The target was a DUF4440 domain-containing protein from Actinomycetes: MSDSDLQEIRDVVARIEHAQHGELVEEFVSLFRADAVWTTGHGKRLYGRDAIAEFTAGVLPGSTAEGTATYEVDRVLFLRPDVAAVTVRQQYRSRSGAETAAGAPMYVMTKEDGRWLLAANQNTIVVGSA

The starting binder was a nanobody (VHH): QVQLVESGGGLVQPGGSLRLSCAASGFTFSDYAMAWFRQAPGKEREGVSWLSRDGSVATYVDSVKDRFTISRHNANNTVYLQMNMLKPEDTAIYYCAAGRSLLAIGMDGDPKYWGQGTQVTVSS

Here is the predicted structure of the unmutated complex.
């Protein structure tokens, strides 16, 4: 776990935010491993990058019409030099800046051929968030 | 207390139509993005359609695009799902859902409020 690994992990999280804000379907999907799993906040499992791509293409366009979310890395736990559990602070805001919801997702990332990729994403909404 | 109450479900033949309604109370309806989710027997609950607070932006999963239409009437605190050209694959319990963030209820799939659901059965 090097300083460059930490920076690369933070960069992946920043790209999630950028891709969602810009509604960039291909950019968002490119952050995932081919065999990645995404679990939604209501418990639906999306198995594999193809399923994630289909979902993202159907949902992401138009989804930022009323506001966006910011993503801040909270903590990086290296399970192995090439495997990390990443906690994220997620804050949704309206266009006027009002806080509308918050999340606390966990991402599992692996380093594949010199690049950090999302292997598993678990969304979690913060109870009591606006 | 917040309530979302779905109605309009029932039994319909393939190719038929149904209109679902969801009456909302206990919050300022016009501040909330709305969605419909469904859960078929033995399957995970999945999003079907999402609608912005003012009704100007609607999105749909591919399997229902051009067959289903989501709409809302904010003065009546009601969101609708018009379902046309129904198929047996559309058989499910349909849930109304709400959250203040369209992005959160869409991409993250995590609405703040849920209704109890209404059954739609499409069978020949």
């Amino acid at each position: 776990m090097s300083d460059s690994d930490l920076q690369e992990i933070r960069d992946v999280v920043a790209r999630i935010e950028h891709a969602q804000h810009g509604e960039l379907v291909e950019e968002f999907v490119s952050l995932f491993r081919a065999d990645a799993v995404w679990t939604t906040g209501h418990g639906k499992r999306l198995y594999g990058r193809d399923a994630i791509a289909e979902f993202t293409a159907g949902v992401l366009p138009g989804s930022t019409a009323e506001g966006t979310a910011t993503y801040e890395v909270d903590r990086v736990l290296f399970l192995r030099p090439d495997v990390a559990a990443v906690t994220v602070r997620q804050q949704y805001r309206s266009r006027s800046g009002a806080e509308t919801a918050a999340g606390a997702p966990m991402y599992v990332m692996t380093k594949e051929d010199g690049r950090w990729l999302l292997a598993a994403n678990q969304n979690t909404i913060v109870v009591g968030s606006a | 207390q917040v309530q979302l109450v779905e109605s309009g479900g029932g039994l319909v033949q393939p190719g038929g139509s149904l209109r679902l309604s969801c009456a909302a109370s206990g919050f300022t309806f016009s501040d909330y993005a709305m969605a419909w989710f469904r859960q078929a027997p033995g399957k995970e609950r999945e999003g079907v359609s999402w609608l912005s607070r003012d009704g100007s932006v609607a999105t749909y999963v591919d399997s229902v695009k051009d067959r289903f239409t989501i709409s809302r009437h904010n003065a009546n605190n009601t969101v609708y799902l018009q379902m046309n050209m129904l198929k047996p694959e559309d058989t499910a319990i349909y849930y109304c859902a709400a959250g203040r963030s369209l992005l959160a209820i869409g991409m993250d799939g995590d609405p703040k409020y849920w209704g109890q659901g209404t059954q739609v059965t499409v069978s020949s």

Both chains are numbered sequentially, not by an antibody scheme. The binder's CDR3 lay across target strand residues such as W38, Q90 and Y92, and reached the helix bearing V59 and the loops around H42, S63 and N123. CDR2 faced the target's V59 to E66 stretch, while the framework leaned against target H42 and K44. All structures and binding effects here were computed, not measured.

## Variant 1: G109→F

G109, in the binder's CDR3, hydrogen-bonded through its backbone to target H42. The model suggested that G109→F left affinity far lower than before. The variant could not be placed reliably on the target, perhaps because such a close backbone approach left no room for a ring.

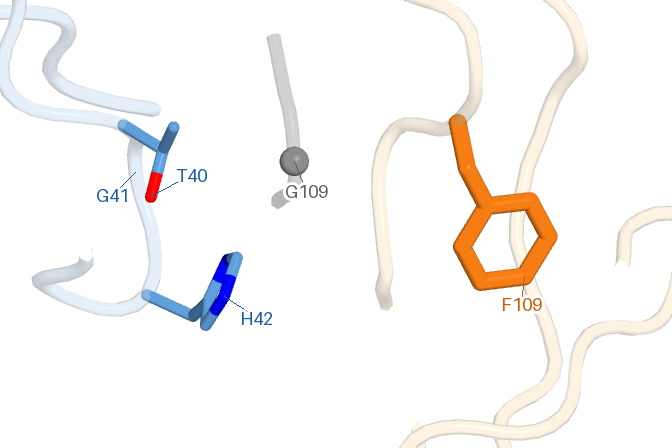
G109→F laid onto the earlier pose, with the old residue gray, the new side chain orange, and target T40, G41 and H42 blue. The close-ups each come from a single predicted structure, whose polar contacts are dashed; the description keeps to bonds found in a majority of the models.

## Variant 2: R100→S

The binder's R100, also in CDR3, rested against target T100. With serine there, the binder ended up binding worse in the prediction. Serine still touched T100, but binder V57 lost target A65 and binder S101 lost target Y92. A long side chain may have helped keep the loop seated.

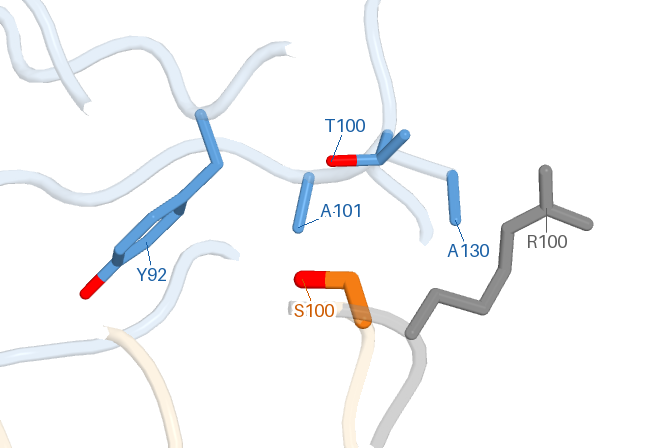
R100→S with target Y92, T100, A101 and A130.

## Variant 3: L102→Y

L102 in CDR3 lay against target S63. With L102→Y, the binder was predicted to hold the target much less firmly. No dependable binding arrangement emerged. The larger, rigid, more polar tyrosine may have fitted this target loop poorly.

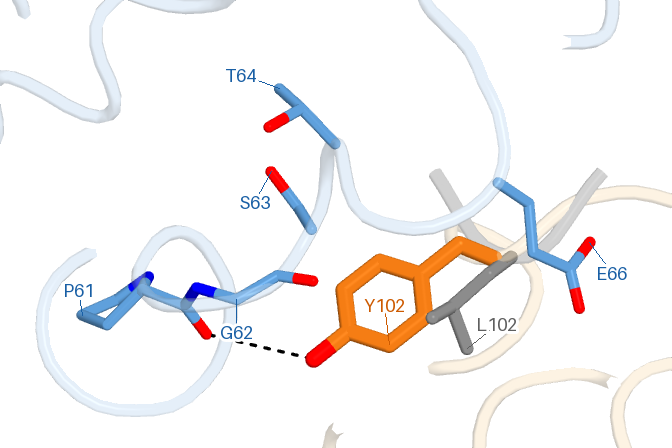
L102→Y beside target P61, G62, S63, T64 and E66.

## Variant 4: S101→R

S101 in CDR3 touched target Y92. Introducing S101→R gave far looser computed binding. The model settled on no convincing complex, so it is only an inference that a long, charged side chain was hard to accommodate beside Y92.

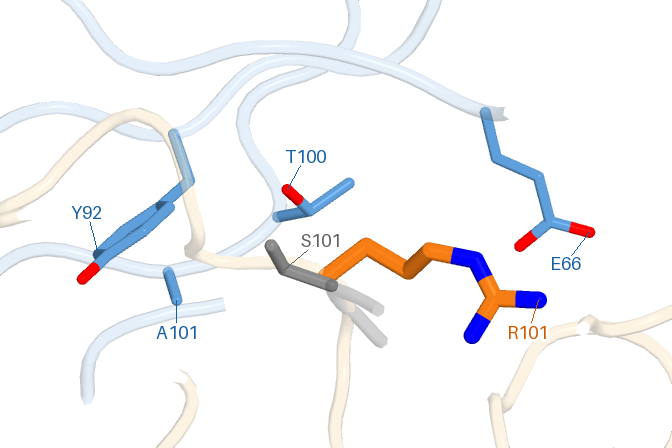
S101→R laid onto the earlier pose, with target E66, Y92, T100 and A101.

## Variant 5: R100→K

R100→K exchanged the binder arginine lying against target T100 for another basic residue. In predicted binding, this variant performed about like the incumbent, which remained the starting design. Lysine preserved the T100 contact. Set beside the serine result, this suggested that length or positive charge mattered more than arginine's guanidinium group.

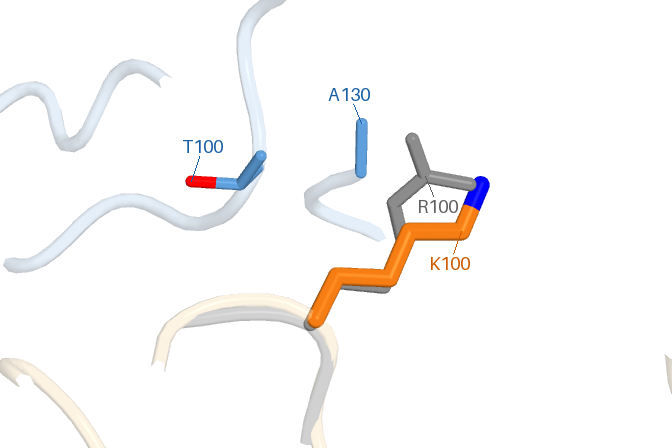
R100→K with target T100 and A130.

## Variant 6: A104→S

A104 in CDR3 sat against target Y92. According to the model, A104→S left affinity lower than before. Serine still met Y92, but neighbouring binder L103 lost its packing against target S63. The added hydroxyl probably brought unwelcome bulk or polarity to a snug contact.

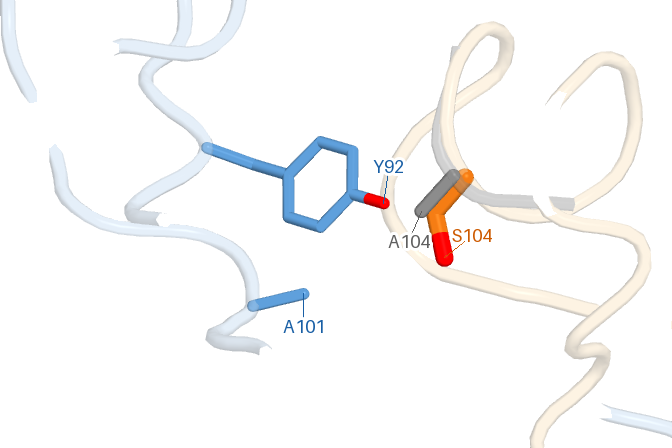
A104→S with target Y92 and A101.

## Variant 7: R53→S

R53 in CDR2 lay along target E66, making a salt bridge and a backbone hydrogen bond to it. After R53→S, the modelled binder ended up binding better, and it became the incumbent. Serine kept the backbone bond and replaced the salt bridge with a side-chain hydrogen bond to E66. Binder D110 also gained a hydrogen bond to the backbone of target G41. A short donor may have satisfied the glutamate without the cost of immobilising a flexible arginine.

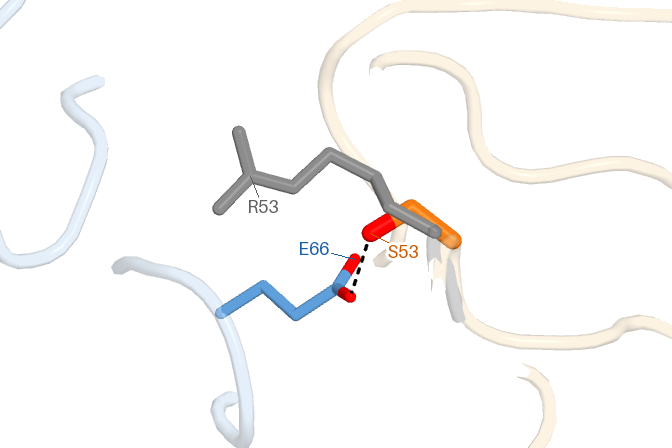
R53→S with target E66.

## Variant 8: G109→R

G109→R put arginine in place of the CDR3 glycine whose backbone bonded to target H42. The resulting binder was expected to hold the target far less firmly than the incumbent. As with phenylalanine, no trustworthy placement was found. Similar outcomes from such different side chains pointed to a need for glycine's small size or backbone freedom.

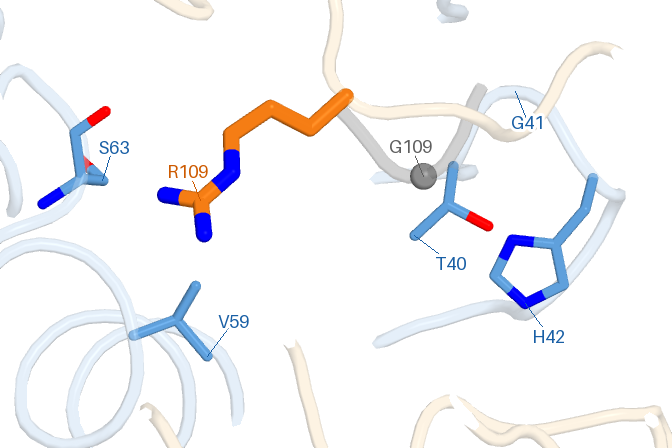
G109→R laid onto the earlier pose, with target T40, G41, H42, V59 and S63.

## Variant 9: R100→P

Binder R100 still leaned on target T100. Introducing proline gave much looser predicted binding. The T100 contact survived, and the backbone of binder L102 gained a hydrogen bond to target E66. However, binder S52 and D54 drew away from E66, and binder E44 lost its packing against target K44. Proline's constrained backbone probably reshaped CDR3 and shifted the nanobody's seating.

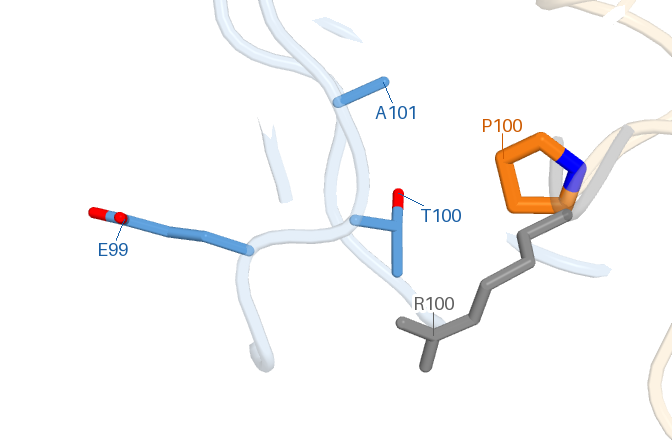
R100→P with target E99, T100 and A101.

## Variant 10: T59→S

T59 in CDR2 only grazed target G58 and P61. The T59→S variant outperformed the incumbent in computed binding, so the substitution was carried forward with R53→S. Serine brushed target G58 and V59 just as lightly, and these contacts did not explain the gain.

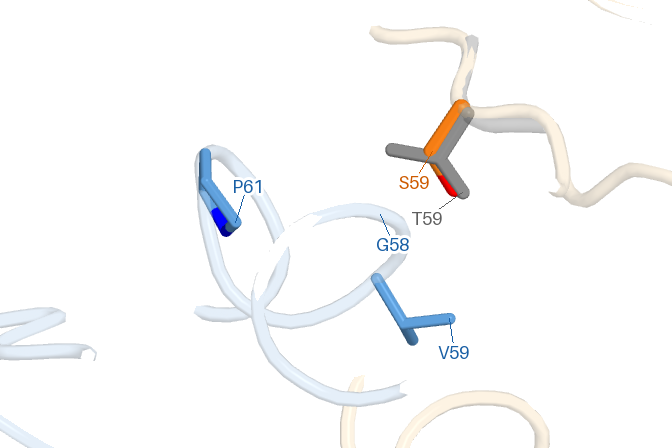
T59→S with target G58, V59 and P61.

## Variant 11: G109→A

G109→A added a methyl group to the binder glycine bonded to target H42. The model suggested that this left affinity far below the incumbent's. Alanine made no lasting contact with the target, and its backbone bonds to H42 were gone. Binder D110 now leaned on target G41 and H42, but binder R45 lost its bond to H42, binder E44 its salt bridge to target R45, and binder M107 its contact with target T56. Even a methyl apparently disturbed the fit of both CDR3 and the framework.

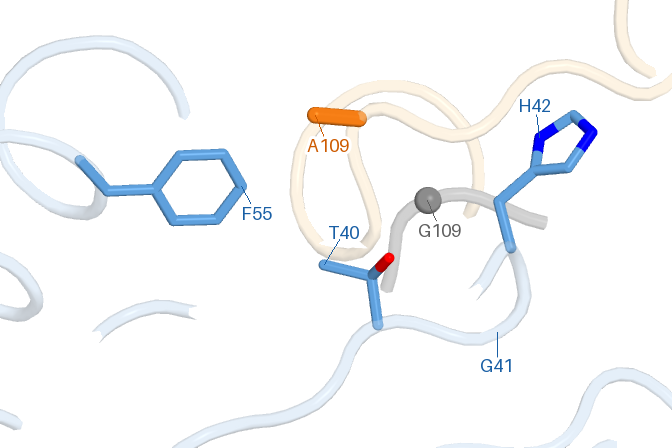
G109→A with target T40, G41, H42 and F55.

## Variant 12: D108→M

D108 in CDR3 hydrogen-bonded to target Q90, Y92 and N123, and paired backbone to backbone with target G41. With D108→M, the binder ended up binding about as well as before in the model, and the incumbent kept its aspartate. Methionine retained the G41 bond and lay against Y92 and N123 without hydrogen-bonding to them, while binder L103 lost target A69. Nonpolar contact may have roughly compensated for the polar network.

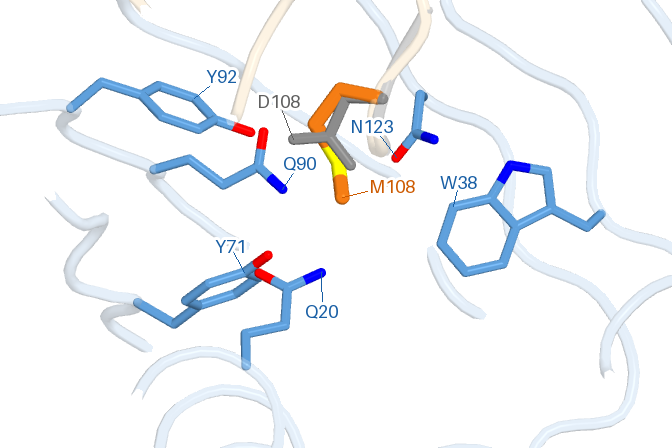
D108→M among target Q20, W38, Y71, Q90, Y92 and N123.

## Variant 13: A104→V

A104→V replaced the binder alanine beside target Y92 with a larger hydrophobic residue. This binder was computed to hold the target much less firmly. Valine still touched Y92, and binder D110 and K112 picked up contacts with target G41 and A130, respectively. In the framework, though, E44 lost its packing against target K44 and its salt bridge to target R45, and binder R45 lost its bond to target H42. The branched side chain probably wedged the nanobody out of position; taken with serine, it implicated size more than polarity.

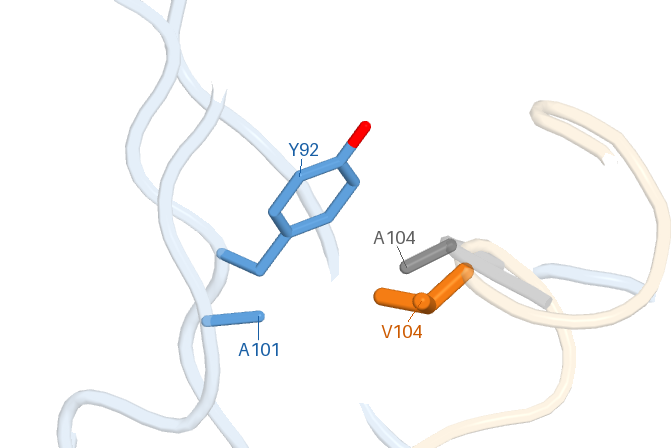
A104→V with target Y92 and A101.

## Variant 14: D110→Y

D110 in CDR3 touched target I125 and hydrogen-bonded to the backbone of target G41. Introducing D110→Y gave tighter predicted binding and a new incumbent. Tyrosine spread across target G41, Q90, Y92, G103, N123, T124 and I125, hydrogen-bonding to Q90 and the T124 backbone.

Binder W50 and D62 gained contacts with target F55 and E54, respectively. Binder D108 gave up its Q90 bond and its packing against N123, and binder L103 lost target A69. The ring probably filled space that aspartate had left open, with a hydroxyl suited to the polar lining.

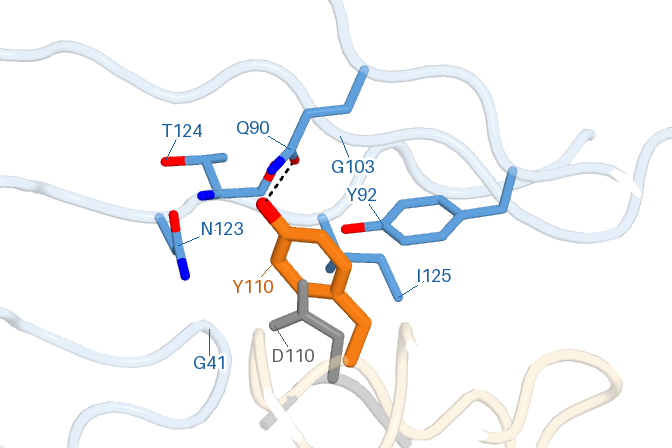
D110→Y among target G41, Q90, Y92, G103, N123, T124 and I125.

## Variant 15: L103→T

L103 in CDR3 nestled among target S63, T68 and Y92, its backbone bonded to that of S63. The L103→T variant fell far short of the incumbent in predicted binding and yielded no reliable complex. The shorter, polar, β-branched threonine presumably could not reproduce leucine's hydrophobic fit.

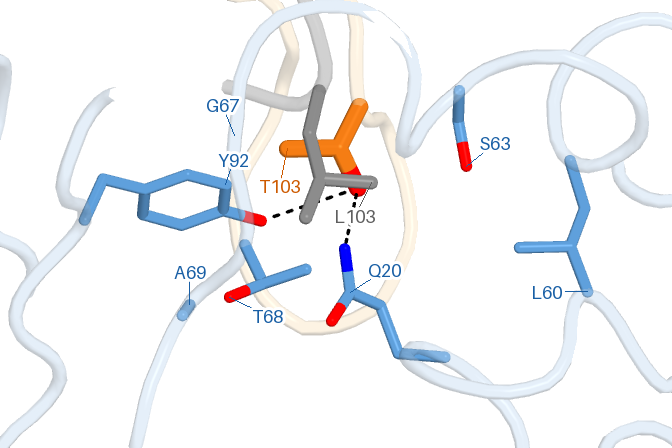
L103→T among target Q20, L60, S63, G67, T68, A69 and Y92.

## What the predictions favored

The best design carried R53→S + T59→S + D110→Y and was predicted to bind far better than the start, with a confidently modelled interface.

Its sequence was: QVQLVESGGGLVQPGGSLRLSCAASGFTFSDYAMAWFRQAPGKEREGVSWLSSDGSVASYVDSVKDRFTISRHNANNTVYLQMNMLKPEDTAIYYCAAGRSLLAIGMDGYPKYWGQGTQVTVSS

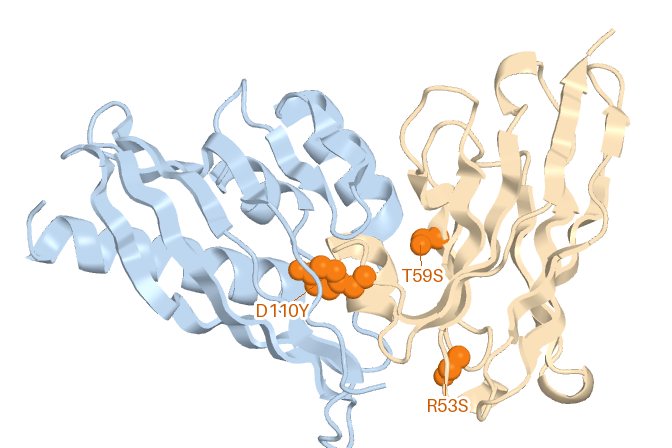
The final complex, with the target pale blue, the binder pale orange, and the side chains that differ from the start as orange spheres.

The predictions favored an interface carried by a closely fitted CDR3. They preferred glycine at binder position 109, against target H42, alanine at 104 and serine at 101, both beside target Y92, and leucines at 102 and 103, along the target's S63 loop. Added bulk paid at 110, where tyrosine combined broad contact with hydrogen bonding. Position 100 accepted either long basic residue, and 108 either aspartate or methionine. Binder M107 occupied a largely hydrophobic patch formed by target F28, W38, T56, V59 and L60, but like the framework contacts it was never varied.

In CDR2, the predictions favored serine at 53, as a short hydrogen-bond partner for target E66, and serine at 59 for reasons that remained unclear. They argued against any side chain at binder position 109, enlarging 101, 102 or 104, a short polar residue at 103, and serine or proline at 100.